A glutamine on one of the target's helices lies where the antibody's first and third light-chain loops meet, beside a hydrophobic patch of methionine and phenylalanine side chains. The target is an Actinomycetes protein of the polyketide cyclase / dehydrase and lipid transport family, possibly a single domain of it, and the binder is an antibody Fv.

Target sequence: MPLVVRTISLPVPAARAWDLIGDFAAVDRWMPGIDRLELRGGPPGTPEVERVVHSGGMEFVERLVAVDDAAMRMVYSMPDPPFPIAGHQATLAVTADPGGGCTVSWSARFEADDGVVEAVDEQMGTGAFQVGLDALAKWFDRAGRTS

Starting design: VH: QVQLQQSGPGLVKPSGTLSLTCAVSGASSSEKIYVSWVRQSPGRGLEWIGGIDTNDFDLYSPSLKSRVTMSVDQPKNQFSLHLTSVTAADTAVYYCARRLDSSEYWGQGTLVTVSS VL: DIQLTQSPSSLSVSVGDRVTITCRASQAILSFLAWYQQKPGKAPKLLLYAADKLASGVPSRFSGSGSGTDFTLTISSLQPEDFATYYCQHVQPENFFGGGTKVEIK

Modelled complex:
Amino acid sequence: MPLVVRTISLPVPAARAWDLIGDFAAVDRWMPGIDRLELRGGPPGTPEVERVVHSGGMEFVERLVAVDDAAMRMVYSMPDPPFPIAGHQATLAVTADPGGGCTVSWSARFEADDGVVEAVDEQMGTGAFQVGLDALAKWFDRAGRTS
Amino acid sequence: QVQLQQSGPGLVKPSGTLSLTCAVSGASSSEKIYVSWVRQSPGRGLEWIGGIDTNDFDLYSPSLKSRVTMSVDQPKNQFSLHLTSVTAADTAVYYCARRLDSSEYWGQGTLVTVSS
Amino acid sequence: DIQLTQSPSSLSVSVGDRVTITCRASQAILSFLAWYQQKPGKAPKLLLYAADKLASGVPSRFSGSGSGTDFTLTISSLQPEDFATYYCQHVQPENFFGGGTKVEIK
């Protein structure tokens, strides 16, 4: 089963990172390149709510599976992905590091034909996960300046 | 009506800095706006430079990342592009653009010539 | 790096003809492809996004197909306003344009 993973280390406490990224319904607050975000199917932040992410001329429907604020972890899926994968499940999590920083991990598992896996890693891993994680580093660098 | 109006000098000396501005109208001041910059030359065709949103999150083409910066002036919804250390290879028509759902809006284009 | 190869580089056609333009990616890009029309002295105009979805206000004579590496733009019955250059674009994770296909009057 293919797995795509990207990580970044941040020089802030884990709770500070989670305050920014732990709201499923507000991903456009920190993730660049989102043209529009819609919510449907339930109250924000509750399982089975969906976010419709419009980005780069593409539409991604993502459904919240679980969120655990104490563990600083969320799980979501794409029930109708715009590319040939099945069984998609993604995890965004923050782990406290020794010494006071944190590590953010963004990963996904899915089924795909062998010839498609590398393209999905490029689109999802490089094009979304790494882009978002790099933007978090910029956010916390900028957050040392007043808004 | 969403409109993108470009401005900036059309002539830049080698080793100088290319600076352009794109003013976005027809959007509310609370609206999140993402603007892309694209350039076009006869020899290289269309080339994406990067983009920035109203939260100052920016993305740059890997090939230009070391020389390009972008900024936004809210509440004016005014987006700026700066490209440093220019050479004749940077001579192009520069466009700003915004995609909104199934529509895409482009500035009028600015020809920038790098010449001594 | 992903490269897009458009073919043909130019076409000579008549009003009413069915026009087919292809865009081939050097590796699979899923459905992350857009098509643009450009007339001389004008900015590019978005025709299609996500490989096969029409942009707002684009006539239904334009259609797109393909996934993976091979993509096609079709104009079912060419109109006089369709003489232009057409570009494909890969939109994520990096943004690349094809070299263009010029559609001109026979």
């Amino acid at each position: 089963m293919p797995l795509v993973v990207r990580t970044i280390s941040l020089p802030v406490p884990a709770a500070r990172a989670w305050d920014l990224i732990g709201d499923f319904a507000a991903v456009d607050r920190w993730m660049p390149g989102i043209d529009r975000l819609e919510l449907r199917g339930g109250p924000p932040g509750t399982p089975e709510v969906e976010r419709v992410v419009h980005s780069g001329g593409m539409e991604f429907v993502e459904r919240l599976v679980a969120v655990d604020d104490a563990a600083m972890r969320m799980v979501y899926s794409m029930p109708d992905p715009p590319f040939p994968i099945a069984g998609h499940q993604a995890t965004l999590a923050v782990t406290a590091d020794p010494g006071g920083g944190c590590t953010v991990s963004w990963s996904a598992r899915f089924e795909a034909d062998d010839g498609v896996v590398e393209a999905v890693d490029e689109q999802m891993g490089t094009g979304a996960f790494q882009v978002g994680l790099d933007a978090l580093a910029k956010w916390f660098d900028r957050a040392g300046r007043t808004s | 009506q969403v409109q993108l109006q470009q401005s900036g000098p059309g002539l830049v000396k080698p080793s100088g800095t290319l600076s352009l501005t794109c003013a976005v109208s027809g959007a509310s001041s609370s609206e999140k706006i993402y603007v892309s910059w694209v350039r076009q030359s006869p020899g290289r065709g269309l080339e994406w430079i990067g983009g920035i949103d109203t939260n100052d999150f920016d993305l740059y083409s890997p090939s230009l990342k070391s020389r390009v910066t972008m900024s936004v002036d809210q509440p004016k919804n005014q987006f700026s592009l700066h490209l440093t250390s220019v050479t004749a290879a940077d001579t192009a028509v520069y466009y700003c653009a915004r995609r909104l759902d199934s529509s895409e809006y482009w500035g009028q284009g600015t020809l920038v010539t790098v010449s001594s | 790096d992903i490269q897009l190869t458009q073919s043909p580089s130019s076409l000579s056609v008549s009003v009413g003809d069915r026009v087919t333009i292809t865009c081939r990616a050097s590796q699979a890009i899923l459905s992350f492809l857009a098509w643009y029309q450009q007339k001389p002295g004008k900015a590019p105009k978005l025709l299609l996004y996500a490989a096969d979805k029409l942009a707002s206000g684009v006539p239904s004579r334009f259609s797109g197909s393909g996934s993976g590496t091979d993509f096609t733009l079709t104009i079912s019955s060419l109109q006089p306003e369709d003489f232009a250059t057409y570009y494909c674009q890969h939109v994520q994770p990096e943004n690349f344009f094809g070299g263009g296909t010029k559609v001109e009057i026979k």

All structures and effects on binding described here are computed, not measured. Numbering is sequential along each chain and follows no antibody scheme. Binder residues are marked VH or VL, and unmarked residues belong to the target. Each mutant is compared with the parent sequence, the best design up to that point.

## VH N55D and L59Y, VL P93L

In CDR-H2, VH Asn55 grazes Asp28, Arg29 and Arg142, while VH Leu59 rests on Pro32 and Val131. VL Pro93, in CDR-L3, lies along a helix at Glu122, Gln123, Thr126 and Gly127. With all three replaced, predicted affinity is lower. VH Asp55 gains a backbone hydrogen bond to Arg142, but VH Tyr59 loses Pro32 and VL Leu93 only brushes Val131. Lost packing probably outweighs the new bond.

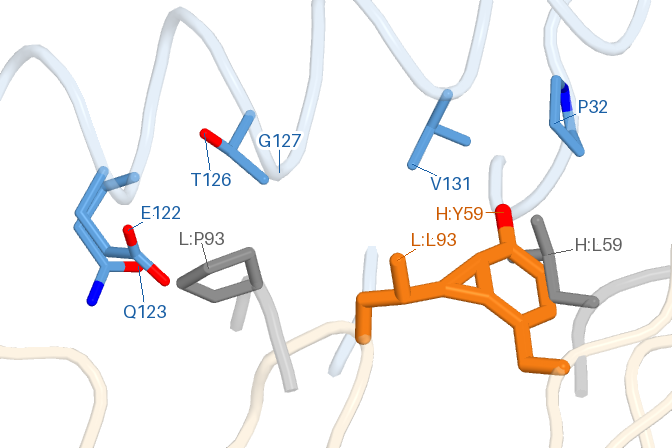
VL P93L and VH L59Y near Pro32, Gln123 and Val131, with old side chains gray, new ones orange and target residues blue. The close-ups each come from a single predicted structure, whose polar contacts are dashed; the text follows the consensus of the predictions, so the two can differ.

## VL F32H and V91S

VL Phe32, in CDR-L1, sits against Met58, Phe60, Phe83 and Gln123, whereas VL Val91 in CDR-L3 scarcely reaches Gly56. The pair of edits is predicted to be deleterious. VL His32 retains only Met58, and VL Ser91 makes no stable contact. The smaller, more polar histidine ring probably covers the hydrophobic patch less well, although the serine may also contribute.

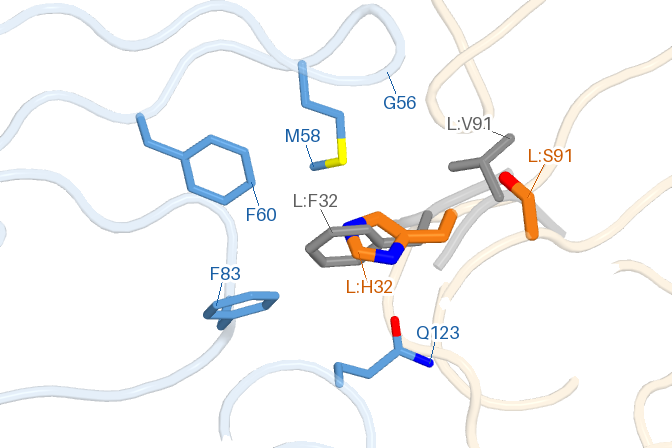
VL F32H and V91S with Gly56, Met58, Phe60, Phe83 and Gln123.

## VH N55R and D101N

VH Asn55 has only marginal contacts, while VH Asp101 in CDR-H3 forms a salt bridge with Arg36. The modelled interface deteriorates in this mutant. VH Asn101 keeps a hydrogen bond to Arg36 without the charge pairing, and VH Arg55 just reaches Arg142. Either the lost salt bridge or the approach of like charges could be responsible.

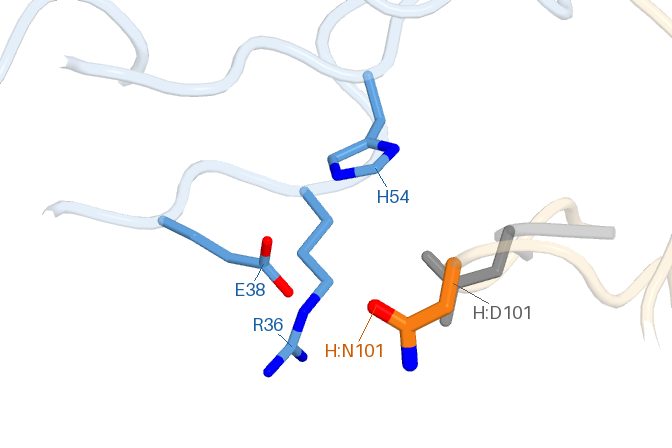
VH D101N with Arg36, Glu38 and His54.

## VL L30I, F32L and P93L

VL Leu30 in CDR-L1 contacts Phe83, Pro84, Ala119, Val120 and Gln123. VL Phe32 covers the hydrophobic patch, and VL Pro93 meets the adjoining helix. Predicted affinity falls sharply. The antibody cannot be placed reliably on the target, so no new contacts can be assigned. Reshaping several side chains around Gln123 may spoil the fit even though all remain hydrophobic.

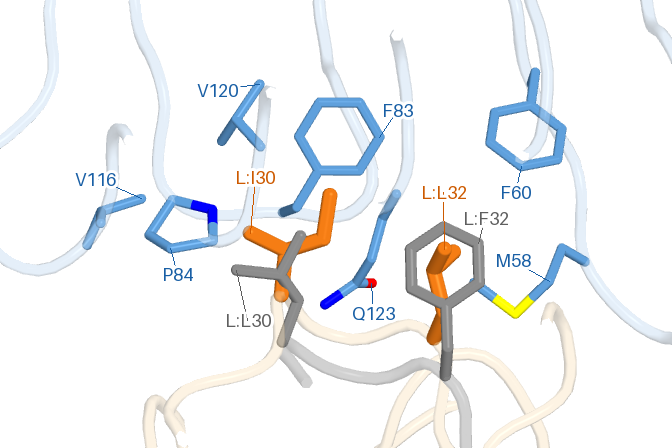
VL L30I and F32L with Met58, Phe60, Phe83, Val120 and Gln123.

## VH D56E

VH Asp56 in CDR-H2 hydrogen-bonds to Arg142 through its backbone. Lengthening its side chain is predicted to be neutral, and the edit is not kept. VH Glu56 has only slight contact with Arg142, suggesting that the backbone bond matters little when the negative charge is preserved.

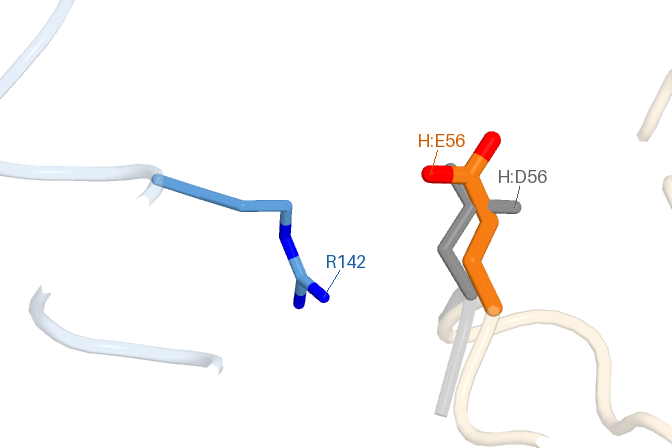
VH D56E beside Arg142.

## VL P93Y

This edit places an aromatic ring where VL Pro93 meets Glu122, Gln123, Thr126 and Gly127. Predicted affinity rises, and the mutant becomes the parent sequence. VL Tyr93 hydrogen-bonds to Glu122 and lies across Thr126, Gly127 and Val131. Glycine leaves a flat spot on a helix, which probably suits a ring whose hydroxyl can also reach a nearby carboxylate. The gain comes despite lost light-chain contacts with Pro84 and Met58.

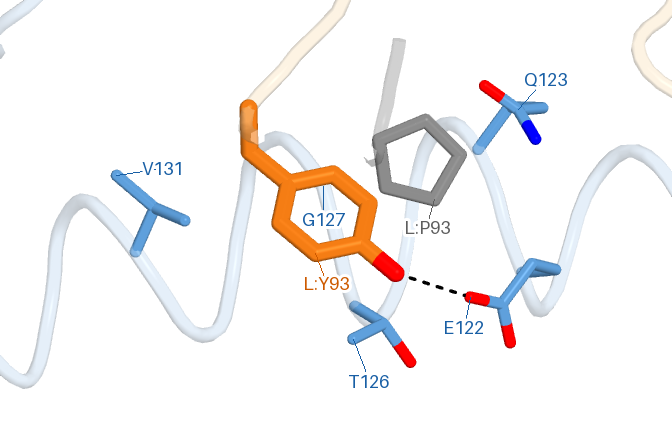
VL P93Y with Glu122, Gln123, Thr126, Gly127 and Val131.

## VL F32R and Y93L

In the new parent sequence, VL Phe32 touches Met58, Phe60 and Gln123, and VL Tyr93 spans the helix from Glu122 to Val131. The predicted effect of replacing both rings is strongly negative. No dependable binding geometry emerges. A charge at the hydrophobic patch, together with loss of the tyrosine's contacts, is a plausible cause.

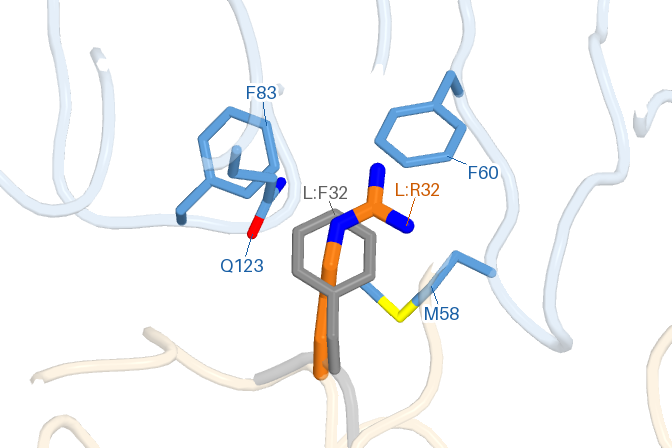
VL F32R with Met58, Phe60, Phe83 and Gln123.

## VL S31N

VL Ser31 in CDR-L1 lies at the fringe of Met58 and Pro82. Predicted affinity is essentially unchanged with asparagine, so the serine stays. VL Asn31 forms a hydrogen bond to the Pro82 backbone, which may merely replace a bond to water.

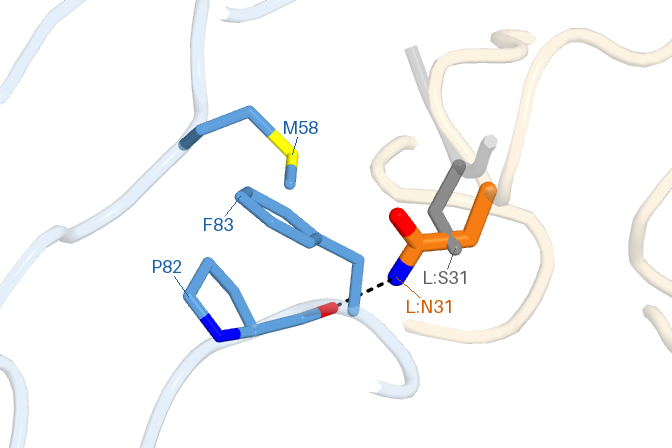
VL S31N with Met58, Pro82 and Phe83.

## VL Y93L

VL Tyr93, which bonds to Glu122 and covers Thr126, Gly127 and Val131, is here replaced on its own. Predicted affinity falls. VL Leu93 holds only Val131, and some CDR-H2 contacts also lapse. Hydrophobic bulk alone therefore seems insufficient, and the position appears to favor the flat ring, its hydroxyl or both.

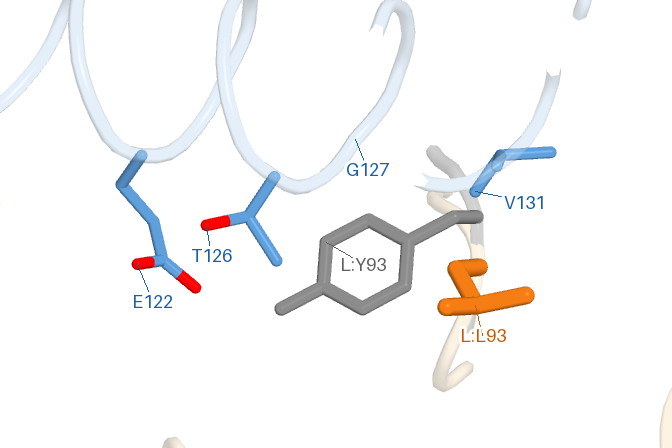
VL Y93L with Glu122, Thr126, Gly127 and Val131.

## VH K32V, VL F32G and H90L

VH Lys32 in CDR-H1 leans on Asp28. VL Phe32 contacts Met58, Phe60 and Gln123, and VL His90 in CDR-L3 hydrogen-bonds to that glutamine. The combined predicted effect is negative. VH Val32 and VL Gly32 make only glancing contacts, VL Leu90 has no lasting partner, and VL Gln92 loses its bond to the Gln123 backbone. Stripping both packing and polar partners from around Gln123 is the likely cost, though it cannot be assigned to one edit.

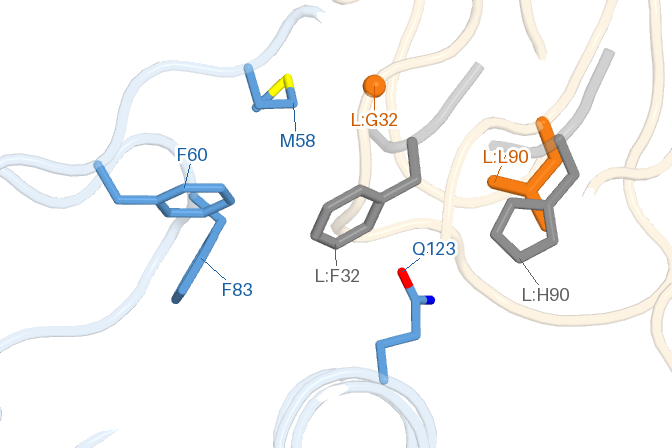
VL F32G and H90L with Met58, Phe60, Phe83 and Gln123.

## VH D53E, R99Y and L100I

VH Asp53 in CDR-H2 skims Pro32. In CDR-H3, VH Arg99 rests on Gly57 and VH Leu100 hardly meets Arg36. The modelled interface is about as good after these edits as before, and none is carried forward. VH Glu53 bonds to the Gly33 backbone, VH Tyr99 keeps the Gly57 contact, and VH Ile100 has no consistent partner. CDR-H2 contacts lost at Asp28, Trp30 and Arg142 may offset the added bond.

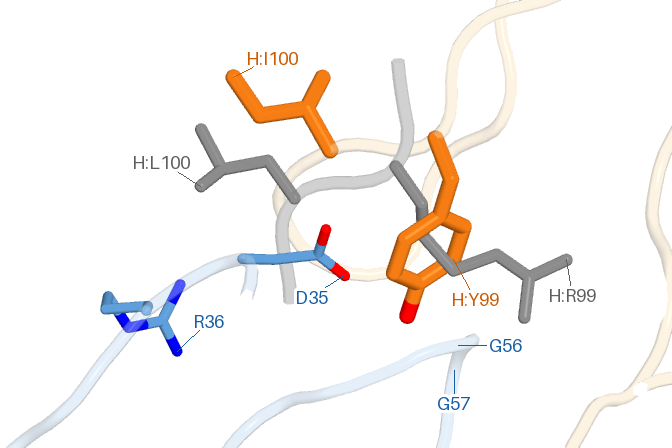
VH R99Y and L100I with Asp35, Arg36, Gly56 and Gly57.

## VH D53Y, F57D and D101Y

VH Phe57 in CDR-H2 nestles among Trp30, Pro32, Ala135 and Trp139. VH Asp53 lies at the edge of Pro32, and VH Asp101 pairs with Arg36. This mutant is predicted to be severely deleterious, and its position on the target is too uncertain to describe. A carboxylate in a hydrophobic recess is probably costly, but the removed salt bridge or crowding by the tyrosines could matter too.

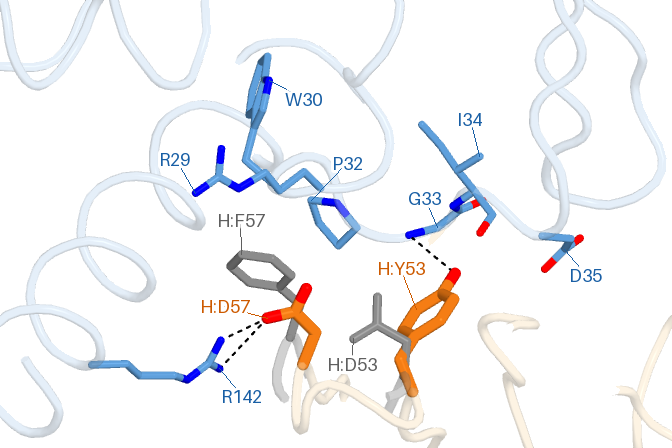
VH F57D and D53Y with Arg29, Trp30, Pro32, Gly33 and Arg142.

## VH N55Q, VL S31Y and Q92N

In the parent sequence, VH Asn55 bonds to the backbone of Asp28 and Arg29. VL Ser31 barely reaches Met58 and Pro82, while VL Gln92 in CDR-L3 bonds to the Gln123 backbone and touches Gly127. The modelled interface improves, and all three edits are carried forward.

VL Tyr31 spreads over Pro82, Phe83 and Pro84. VL Asn92 engages both the backbone and side chain of Gln123, and the VH Gln55 backbone bonds to Arg142. Because asparagine at VL 31 is predicted to be neutral, aromatic coverage of this nonpolar loop is an attractive explanation, but the edits' separate shares are unknown.

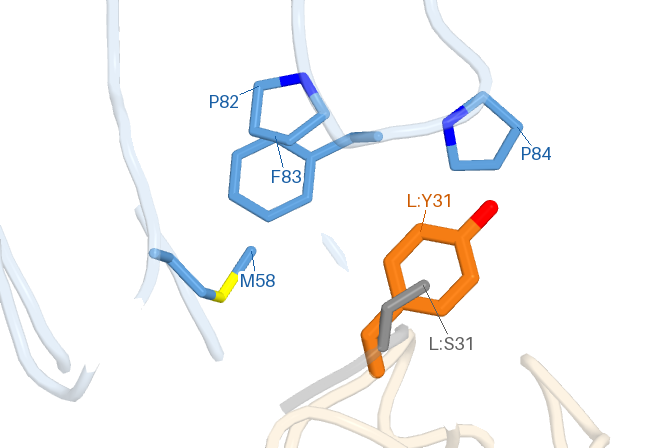
VL S31Y with Met58, Pro82, Phe83 and Pro84.

## VH Q55Y, VL N92S

These edits replace VH Gln55, with its backbone bond to Arg142, and VL Asn92, with its bonds to Gln123. The predicted effect is negligible, and the parent sequence stands. VH Tyr55 lies against Asp28 and Arg29, while VL Ser92 keeps only the bond to the Gln123 side chain. Both positions may tolerate some variety, or a gain at one may mask a loss at the other.

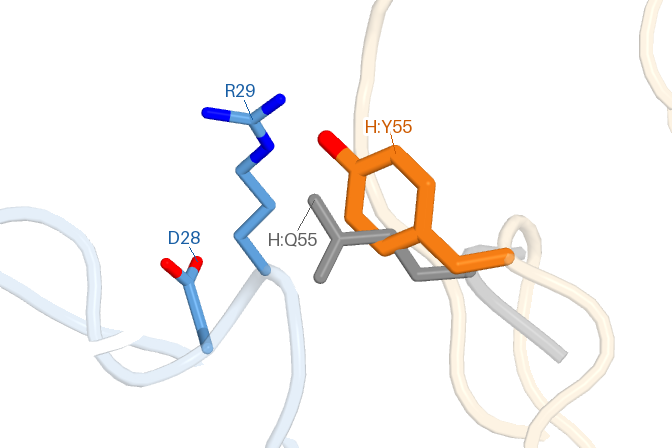
VH Q55Y with Asp28 and Arg29, the old binder superimposed on the new pose.

## VH K32R and R99W

VH Lys32 now hydrogen-bonds to the Met31 backbone, and VH Arg99 makes faint contact with Gly56. Predicted affinity is higher with both edits, and they are kept. VH Arg32 preserves the Met31 bond and adds packing against Pro32. VH Trp99 covers Gly56 and Gly57 and hydrogen-bonds to Asp35.

An indole probably suits this site by lying flat on the glycine loop while offering its NH to the aspartate, a bond not seen with tyrosine at VH 99. The arginine may share in the predicted gain, since neither edit is tested alone.

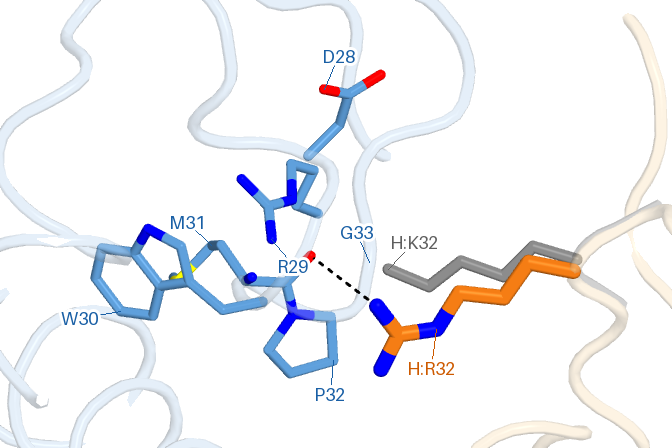
VH K32R with Asp28, Trp30, Met31, Pro32 and Gly33.

## What the target favors

The best design carries VH K32R, N55Q and R99W with VL S31Y, Q92N and P93Y. Its predicted affinity is far higher than that of the starting design, and its interface is modelled with confidence.

Final design: VH: QVQLQQSGPGLVKPSGTLSLTCAVSGASSSERIYVSWVRQSPGRGLEWIGGIDTQDFDLYSPSLKSRVTMSVDQPKNQFSLHLTSVTAADTAVYYCARWLDSSEYWGQGTLVTVSS VL: DIQLTQSPSSLSVSVGDRVTITCRASQAILYFLAWYQQKPGKAPKLLLYAADKLASGVPSRFSGSGSGTDFTLTISSLQPEDFATYYCQHVNYENFFGGGTKVEIK

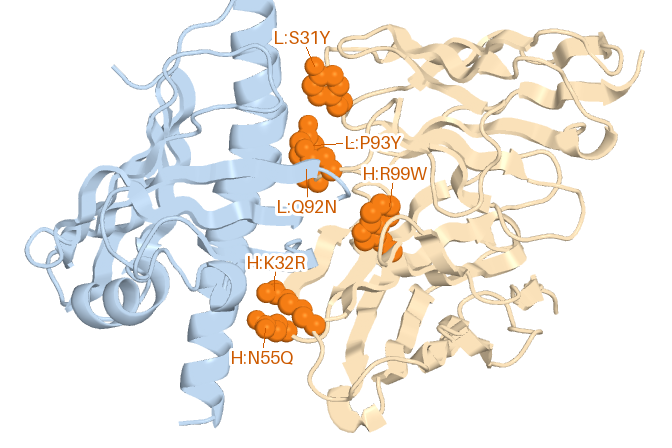
The whole final complex, with the target pale blue, the binder pale orange and side chains that differ from the start as orange spheres.

The predictions favor a light chain that surrounds Gln123. VL Leu30 and Phe32 supply hydrophobic packing against it and Phe83, while VL His90 and Asn92 supply hydrogen bonds. Tyrosine at VL 93 covers the helix at Gly127 and reaches Glu122, and it is the only edit predicted to be beneficial in isolation. A tyrosine at VL 31 extends the packing over Met58 and Phe83 in the final model, though its support comes from a combined mutant.

On the heavy chain, the predictions favor tryptophan at VH 99 over the glycine loop, together with arginine at VH 32 beside Met31 and Pro32. VH Phe57 provides a hydrophobic face for Pro32 and Val131, and VH Asp56 and Asp58 meet the basic Lys138 and Arg142. Aspartate at VH 101 is a cautious choice: both mutants lacking it have lower predicted affinity, but each has other edits, and its salt bridge is absent from the final model.

The predictions argue against leucine at VL 93 and against replacing VL Phe32, as every mutant that does either fares worse. They also caution against putting a charge at VH 57 or removing the polar partners of Gln123. An added hydrogen bond to the target's backbone appears to do little by itself, whereas every predicted gain includes a new aromatic ring lying on a flat or nonpolar surface.